The starting design is a nanobody (VHH) that sits against a largely helical surface of its target, the flagellar protein FliT from Paenibacillus. All structures and outcomes here are predicted, and none is measured.

Target sequence: MSLSNNGKDWVAEWLMQLKDYYLEILKEPSFEAYERVSSHINKCYEELAIYSIGPEHKTELQEIQRYHHQLIDIIQFEQSQLRNKMDLLDRKQAANNQYQRYQASQESFFLDRKQ

Starting design: QVQLVESGGGLVQAGGSLRLSCAASGRTSSLRVVGWFRQAPGKEREIVGAIRLRSGKTYYADSVRGRVTISRDYAQNTVYLQMNSLKPEDTAVYYCAAAPFFNPRRFFRESKYDYWGQGTQVTVSS

Numbering is sequential along each chain and follows no antibody scheme. In the binder's CDR3, Phe101 lies among target Trp14, Gln17, Tyr21, His40, Lys43 and Cys44, while Pro104 rests on target Trp10, Glu13 and Trp14. From CDR2, Arg52, Lys57 and Tyr59 converge on target Glu13. Arg32 of CDR1 and Arg54 of CDR2 form salt bridges with target Glu24.

Each mutant carries a substitution in the binder and is compared with its parent, the best design up to that point.

## Mutant 1: p.Phe102Arg

Phe102 in CDR3 makes a backbone hydrogen bond to target Gln17. Upon p.Phe102Arg, the complex is predicted to form less readily. The mutant has no reliable pose, so contacts cannot explain the loss, and the parent is retained.

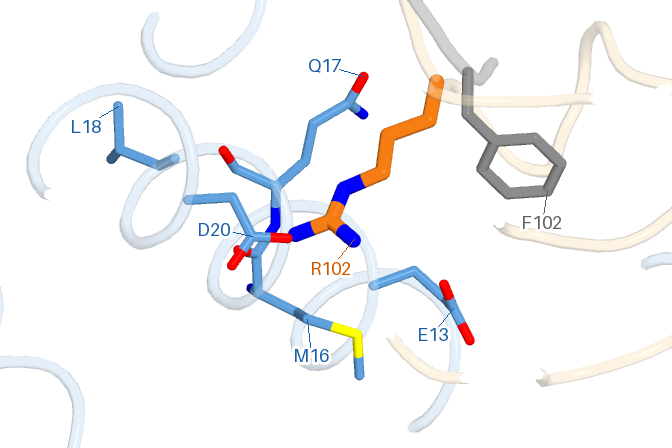
The p.Phe102Arg mutant laid onto the parent's pose, with the old side chain gray, the new one orange and target Glu13, Met16, Gln17, Leu18 and Asp20 blue. These views use one predicted model apiece and draw its polar contacts as dashes; only those that persist from model to model count as bonds in the text.

## Mutant 2: p.Arg32Gln

Binder Arg32 lies against target Tyr21 and pairs with Glu24. In the p.Arg32Gln mutant, the modelled interaction is weakened, and the substitution is dropped. The binder cannot be placed with confidence, although a neutral glutamine plausibly gives up the salt bridge without offering much in return.

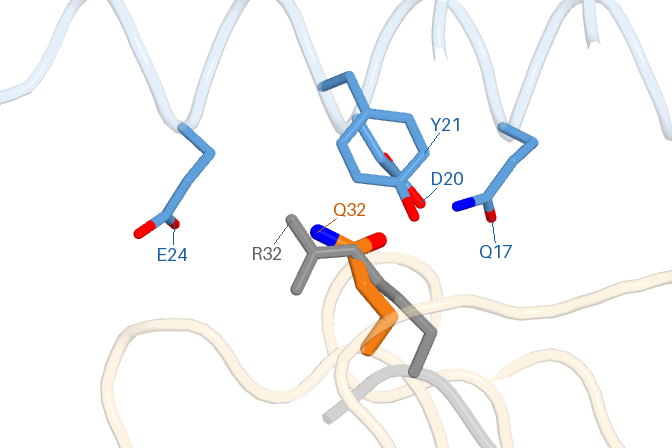
The p.Arg32Gln site beside target Gln17, Asp20, Tyr21 and Glu24.

## Mutant 3: p.Asn103Trp

Asn103 in CDR3 rests on target Trp14. After p.Asn103Trp, the binder is expected to gain affinity over the parent.

The tryptophan keeps the Trp14 contact and extends to target Lys43 and Glu47. The pose shifts, and binder Arg106 gains a salt bridge with Glu47. The broad indole ring probably covers surface that asparagine is too small to reach, though the shift may also contribute. This mutant becomes the parent.

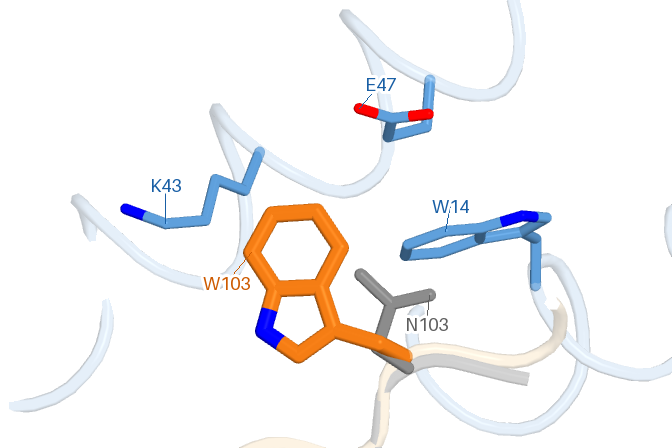
The p.Asn103Trp site with target Trp14, Lys43 and Glu47.

## Mutant 4: p.Phe102His

In the new parent, Phe102 retains its backbone hydrogen bond to target Gln17. The p.Phe102His substitution seems to hurt predicted binding and is not kept. Histidine makes the same bond, so the loss presumably comes from its smaller, more polar ring in a way the contacts do not reveal.

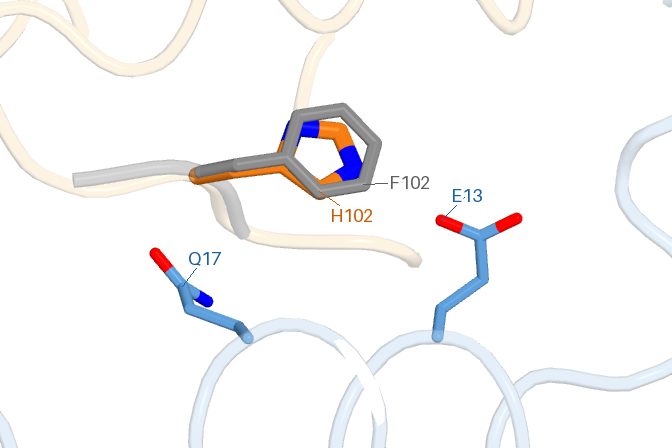
The p.Phe102His site with target Glu13 and Gln17.

## Mutant 5: p.Phe102Ile

An aliphatic residue replaces binder Phe102, the backbone partner of target Gln17. With p.Phe102Ile swapped in, the design ends up a much weaker binder by prediction, and Phe102 stays. No dependable pose emerges. Hydrophobicity alone appears insufficient here, and isoleucine's branch at the beta carbon may disturb the shape of the loop.

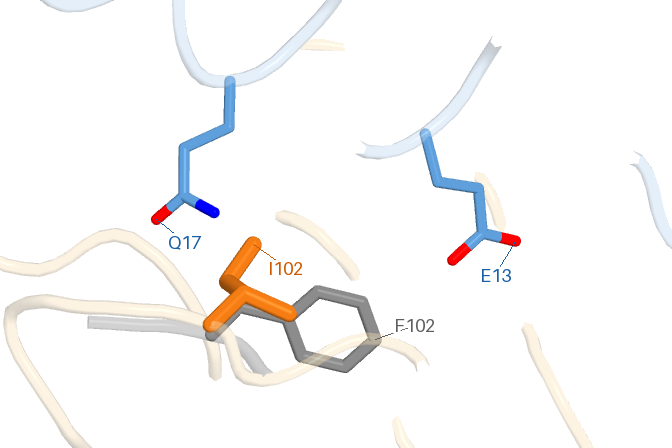
The p.Phe102Ile site beside target Glu13 and Gln17.

## Mutant 6: p.Phe102Val

The smaller valine takes the place of Phe102, again at the backbone link to target Gln17. Upon p.Phe102Val, the complex is computed to form far less readily, leaving the parent unchanged.

The hydrogen bond survives, but binder Ser55 loses its contact with target Met16. Valine is beta-branched like isoleucine, which supports the inference that branching next to the backbone suits this part of CDR3 poorly.

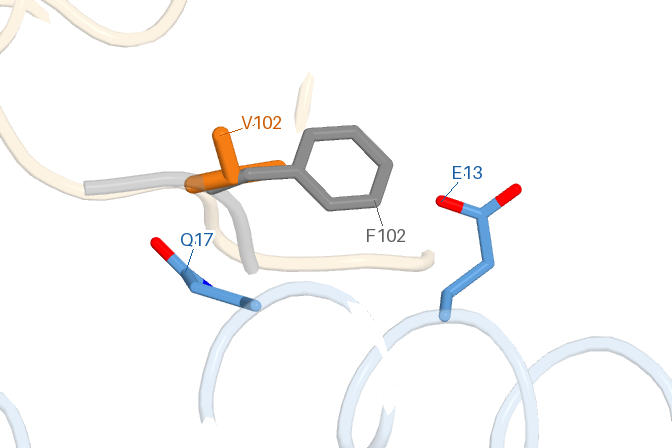
The p.Phe102Val site with target Glu13 and Gln17.

## Mutant 7: p.Arg52Ile

Arg52 in CDR2 forms a salt bridge with target Glu13 and lies against Met16. In the p.Arg52Ile mutant, the predicted interaction is weakened.

Isoleucine only grazes those residues. New contacts elsewhere, of binder Phe102 with target Glu13 and binder Arg105 with target Tyr51, apparently fail to offset the lost charge pair and packing. Arg52 is retained.

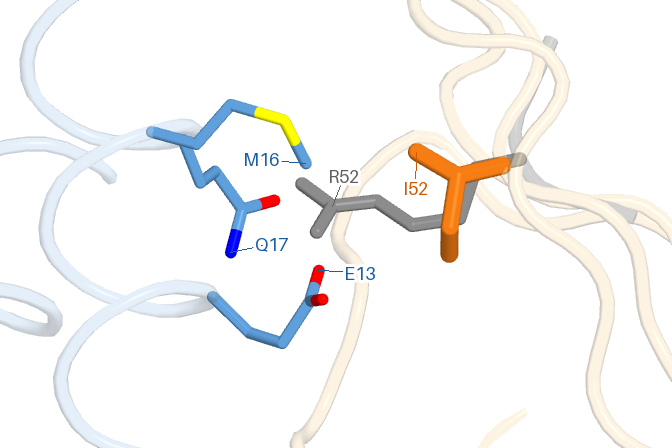
The p.Arg52Ile site facing target Glu13, Met16 and Gln17.

## Mutant 8: p.Arg32Tyr

Tyrosine replaces Arg32 of CDR1, which contacts target Tyr21 and forms a salt bridge with Glu24. After p.Arg32Tyr, the binder shows a predicted gain in affinity over the parent.

Tyr32 packs against target Gln17, Asp20 and Tyr21 and hydrogen-bonds to Asp20. The pose shifts: binder Tyr59 now packs against target Glu13, while binder Ser55 leaves target Met16 and binder Arg106 loses its salt bridge with target Glu47. A ring with a polar tip, laid along the helix, seems to be worth more than the contacts surrendered. The substitution is carried forward alongside Trp103.

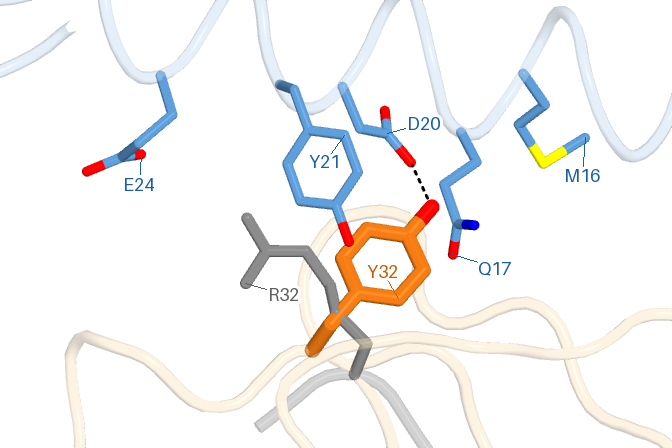
The p.Arg32Tyr site with target Met16, Gln17, Asp20, Tyr21 and Glu24.

## Mutant 9: p.Phe102Ile

Isoleucine now enters the parent that carries Tyr32, where Phe102 still has its backbone hydrogen bond to target Gln17. The p.Phe102Ile substitution seems to hurt predicted binding severely and is discarded. Again no trustworthy pose results, suggesting that the shifted interface is no more tolerant of beta-branching here.

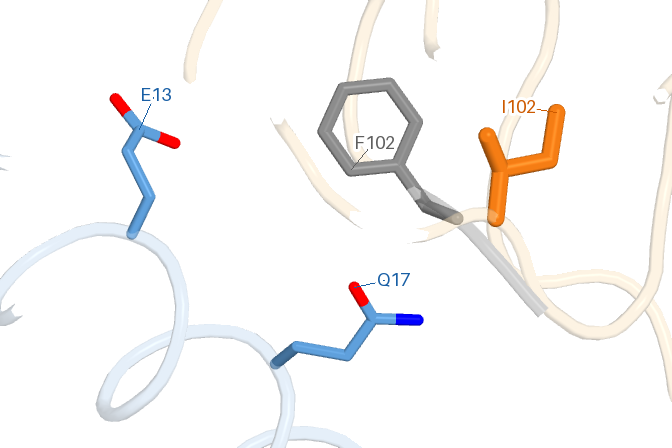
The p.Phe102Ile site in the Tyr32 background, with target Glu13 and Gln17.

## Mutant 10: p.Tyr32Phe

This substitution removes the hydroxyl from binder Tyr32, which contacts target Gln17, Asp20 and Tyr21 and hydrogen-bonds to Asp20. With p.Tyr32Phe swapped in, the design is predicted to end up a weaker binder.

The ring still meets Asp20 and Tyr21, but the hydrogen bond and the Gln17 contact are gone. Since the side chains differ only by the hydroxyl, that group probably supplies part of tyrosine's advantage. Tyr32 stays.

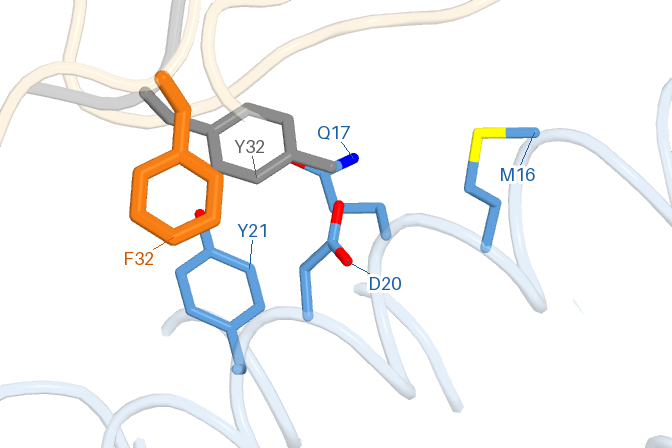
The p.Tyr32Phe site with target Met16, Gln17, Asp20 and Tyr21.

## Mutant 11: p.Arg105Gln

Arg105 in CDR3 leans on target Trp10. Upon p.Arg105Gln, the complex is predicted to form more readily.

Glutamine contacts both Trp10 and Trp14 and hydrogen-bonds to Tyr51, in a loop of the target. Elsewhere, binder Arg52 gains a hydrogen bond to target Gln17. The shorter, neutral amide likely fits this aromatic patch better than arginine does. This mutant becomes the parent, adding Gln105 to Tyr32 and Trp103.

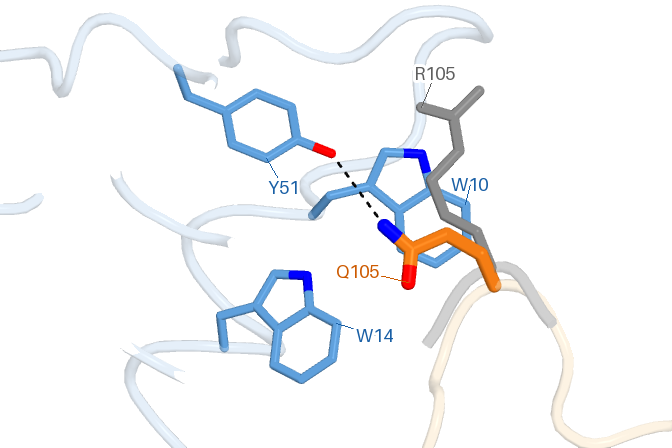
The p.Arg105Gln site among target Trp10, Trp14 and Tyr51.

## Mutant 12: p.Arg54Gly

Arg54 in CDR2 lies across target Asp20 and Leu23 and pairs with Glu24, close to the like charge of Lys27. In the p.Arg54Gly mutant, the computed interaction is preserved at about the parent's level.

Glycine scarcely reaches Asp20, but the adjacent binder Ser55 gains a contact with target Met16 and a backbone hydrogen bond to Asp20. These gains, with relief from the repulsion by Lys27, may balance the lost side chain. The parent is retained.

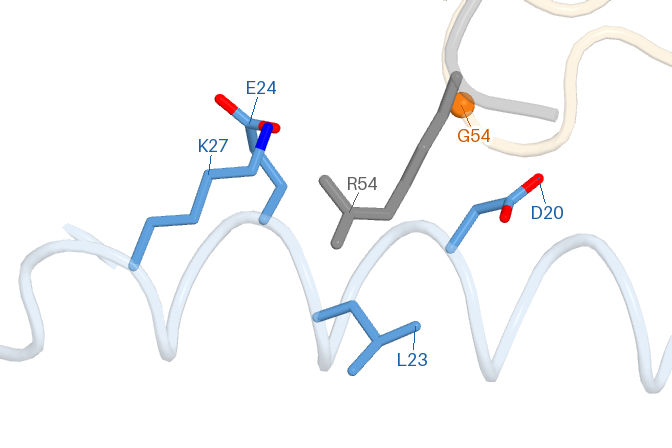
The p.Arg54Gly site with target Asp20, Leu23, Glu24 and Lys27.

## Mutant 13: p.Ser55Arg

In the parent, Ser55 makes only a glancing contact with target Met16. After p.Ser55Arg, the binder is expected to show roughly the same affinity as the parent.

Arginine packs against target Met16 and Asp20 and forms a salt bridge with Asp20, but also approaches target Lys19. That repulsion, and the cost of ordering a flexible side chain, may cancel the benefit. The substitution is not carried forward.

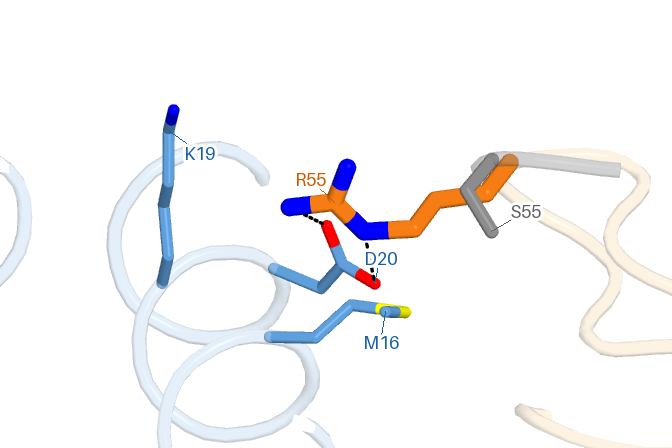
The p.Ser55Arg site near target Met16, Lys19 and Asp20.

## Mutant 14: p.Arg52Ser

Binder Arg52 now holds target Glu13 by a salt bridge and a hydrogen bond to its backbone, while resting on Met16 and hydrogen-bonding to Gln17. The p.Arg52Ser substitution seems to hurt modelled binding greatly and is dropped.

Serine makes no persistent contact with the target, probably because it is too short to reach. Binder Lys57 gains packing against target Glu13 and binder Arg106 pairs with target Glu47, but these apparently cannot replace the arginine's network.

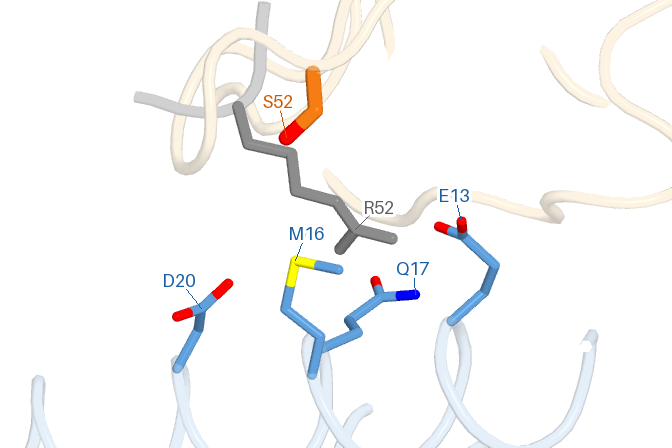
The p.Arg52Ser site with target Glu13, Met16, Gln17 and Asp20.

## Mutant 15: p.Arg52Trp

A large aromatic residue replaces Arg52 opposite target Glu13, Met16 and Gln17. With p.Arg52Trp swapped in, the design is predicted to end up a far weaker binder, so the parent stands. Its placement on the target is uncertain, but the outcome suggests that bulk cannot substitute for arginine's charge and hydrogen-bond donors.

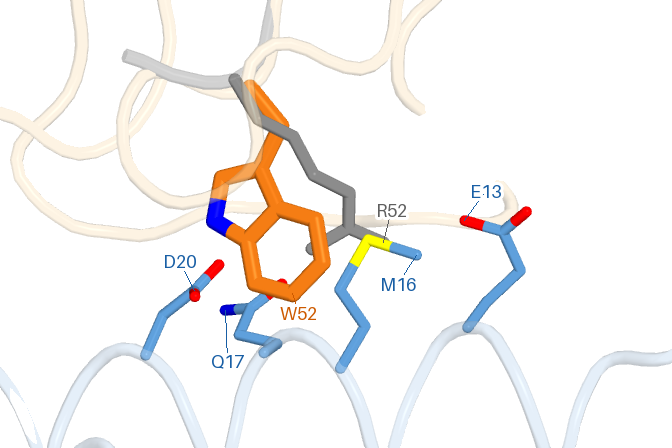
The p.Arg52Trp mutant laid onto the parent's pose, with target Glu13, Met16, Gln17 and Asp20.

## Mutant 16: p.Tyr32Thr

Threonine, which also bears a hydroxyl, replaces binder Tyr32 where it meets target Gln17, Asp20 and Tyr21. Upon p.Tyr32Thr, the complex is predicted to form far less readily.

Thr32 touches only Tyr21. Binder Arg52 loses its hydrogen bond to target Gln17, although binder Arg54 gains a salt bridge with target Asp20. The hydroxyl probably needs the ring to carry it to Asp20, and the milder loss with phenylalanine suggests that the ring's own packing matters too. Tyr32 is kept.

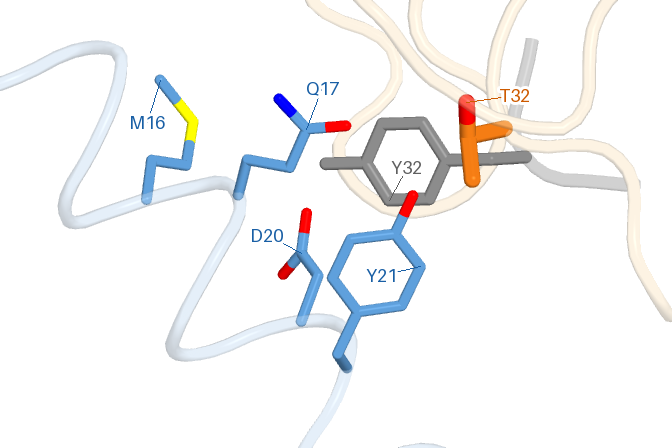
The p.Tyr32Thr site beside target Met16, Gln17, Asp20 and Tyr21.

## Mutant 17: p.Arg52Ile

Isoleucine is introduced into the current parent, in which Arg52 engages target Gln17 as well as Glu13 and Met16. In this p.Arg52Ile mutant, the modelled interaction is weakened, and Arg52 remains.

Ile52 has no lasting contact with the target. Binder Ile47 and Phe108 reach target Met1, and binder Arg54 pairs with target Asp20. The missing arginine network is the likely cause of the loss, but the contacts do not establish why isoleucine costs less than serine.

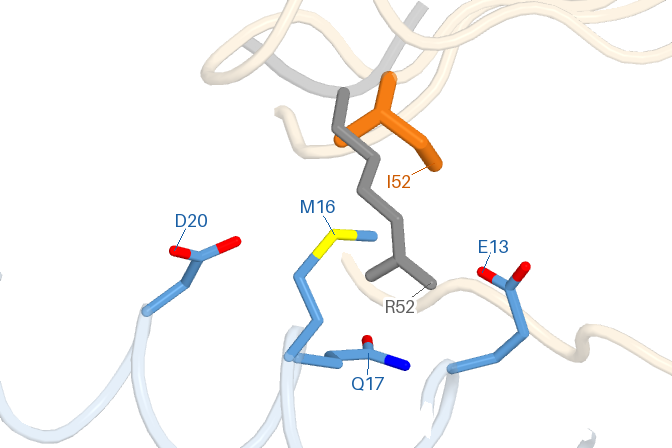
The p.Arg52Ile site with target Glu13, Met16, Gln17 and Asp20.

## Mutant 18: p.Phe101Tyr

This substitution adds a hydroxyl to Phe101 of CDR3, which is surrounded by target Trp14, Gln17, Tyr21, His40, Lys43 and Cys44. After p.Phe101Tyr, the binder shows a large predicted loss in affinity, and the parent is retained.

No reliable pose is available to explain this. One possibility is that the pocket fits phenylalanine closely and offers the hydroxyl neither room nor a well-placed hydrogen-bond partner.

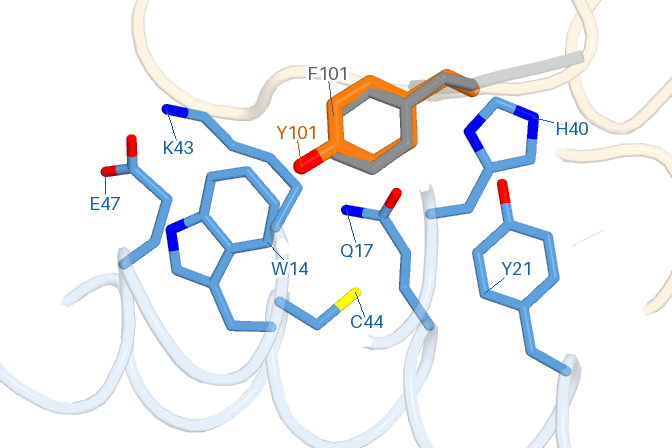
The p.Phe101Tyr site among target Trp14, Gln17, Tyr21, His40, Lys43, Cys44 and Glu47.

## The resulting design

The best design overall is mutant 11, which combines p.Arg32Tyr, p.Asn103Trp and p.Arg105Gln. It is predicted to bind far better than the starting design, and its interface is modelled with confidence.

Final design: QVQLVESGGGLVQAGGSLRLSCAASGRTSSLYVVGWFRQAPGKEREIVGAIRLRSGKTYYADSVRGRVTISRDYAQNTVYLQMNSLKPEDTAVYYCAAAPFFWPQRFFRESKYDYWGQGTQVTVSS

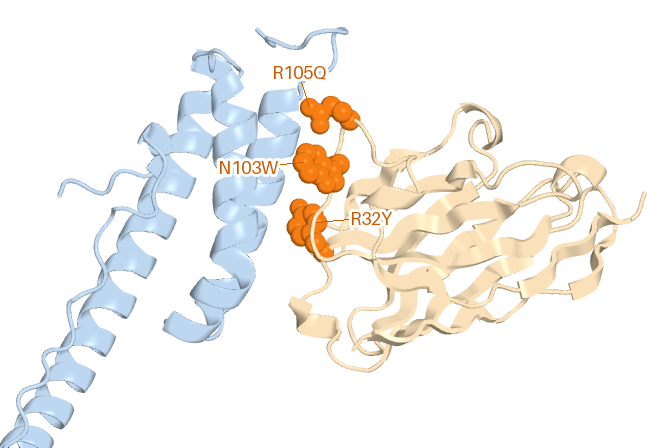
The whole final complex, with the target pale blue, the binder pale orange and the substituted side chains Tyr32, Trp103 and Gln105 as orange spheres.

## What this target favors

The predictions favor a CDR3 that covers the target's aromatic surface with rings and neutral side chains. Binder Phe101 occupies the pocket lined by target Trp14, Tyr21 and His40, and Trp103 spans target Trp14, Lys43 and Glu47. Binder Pro104, which is not varied here, lies with Gln105 on target Trp10 and Trp14, and the glutamine also hydrogen-bonds to target Tyr51. Phenylalanine is preferred at position 102 even though its hydrogen bond uses the backbone, perhaps because the side chain supports the loop.

Along the target helix from Glu13 to Glu24, the predictions favor long side chains with polar ends. Position 52 calls for arginine, which engages target Glu13, Met16 and Gln17, with binder Lys57 and Tyr59 also gathered at Glu13. Position 32 calls for tyrosine, whose ring and hydroxyl both appear to count. Positions 54 and 55 look more permissive: removing or adding a salt bridge there, each near a target lysine, leaves predicted binding about the same.

The predictions argue against a hydroxyl on Phe101 and against arginine, histidine and especially beta-branched residues at 102. They also disfavor glutamine or threonine at 32, and any exchange of Arg52 for the uncharged side chains examined, whether small, aliphatic or aromatic.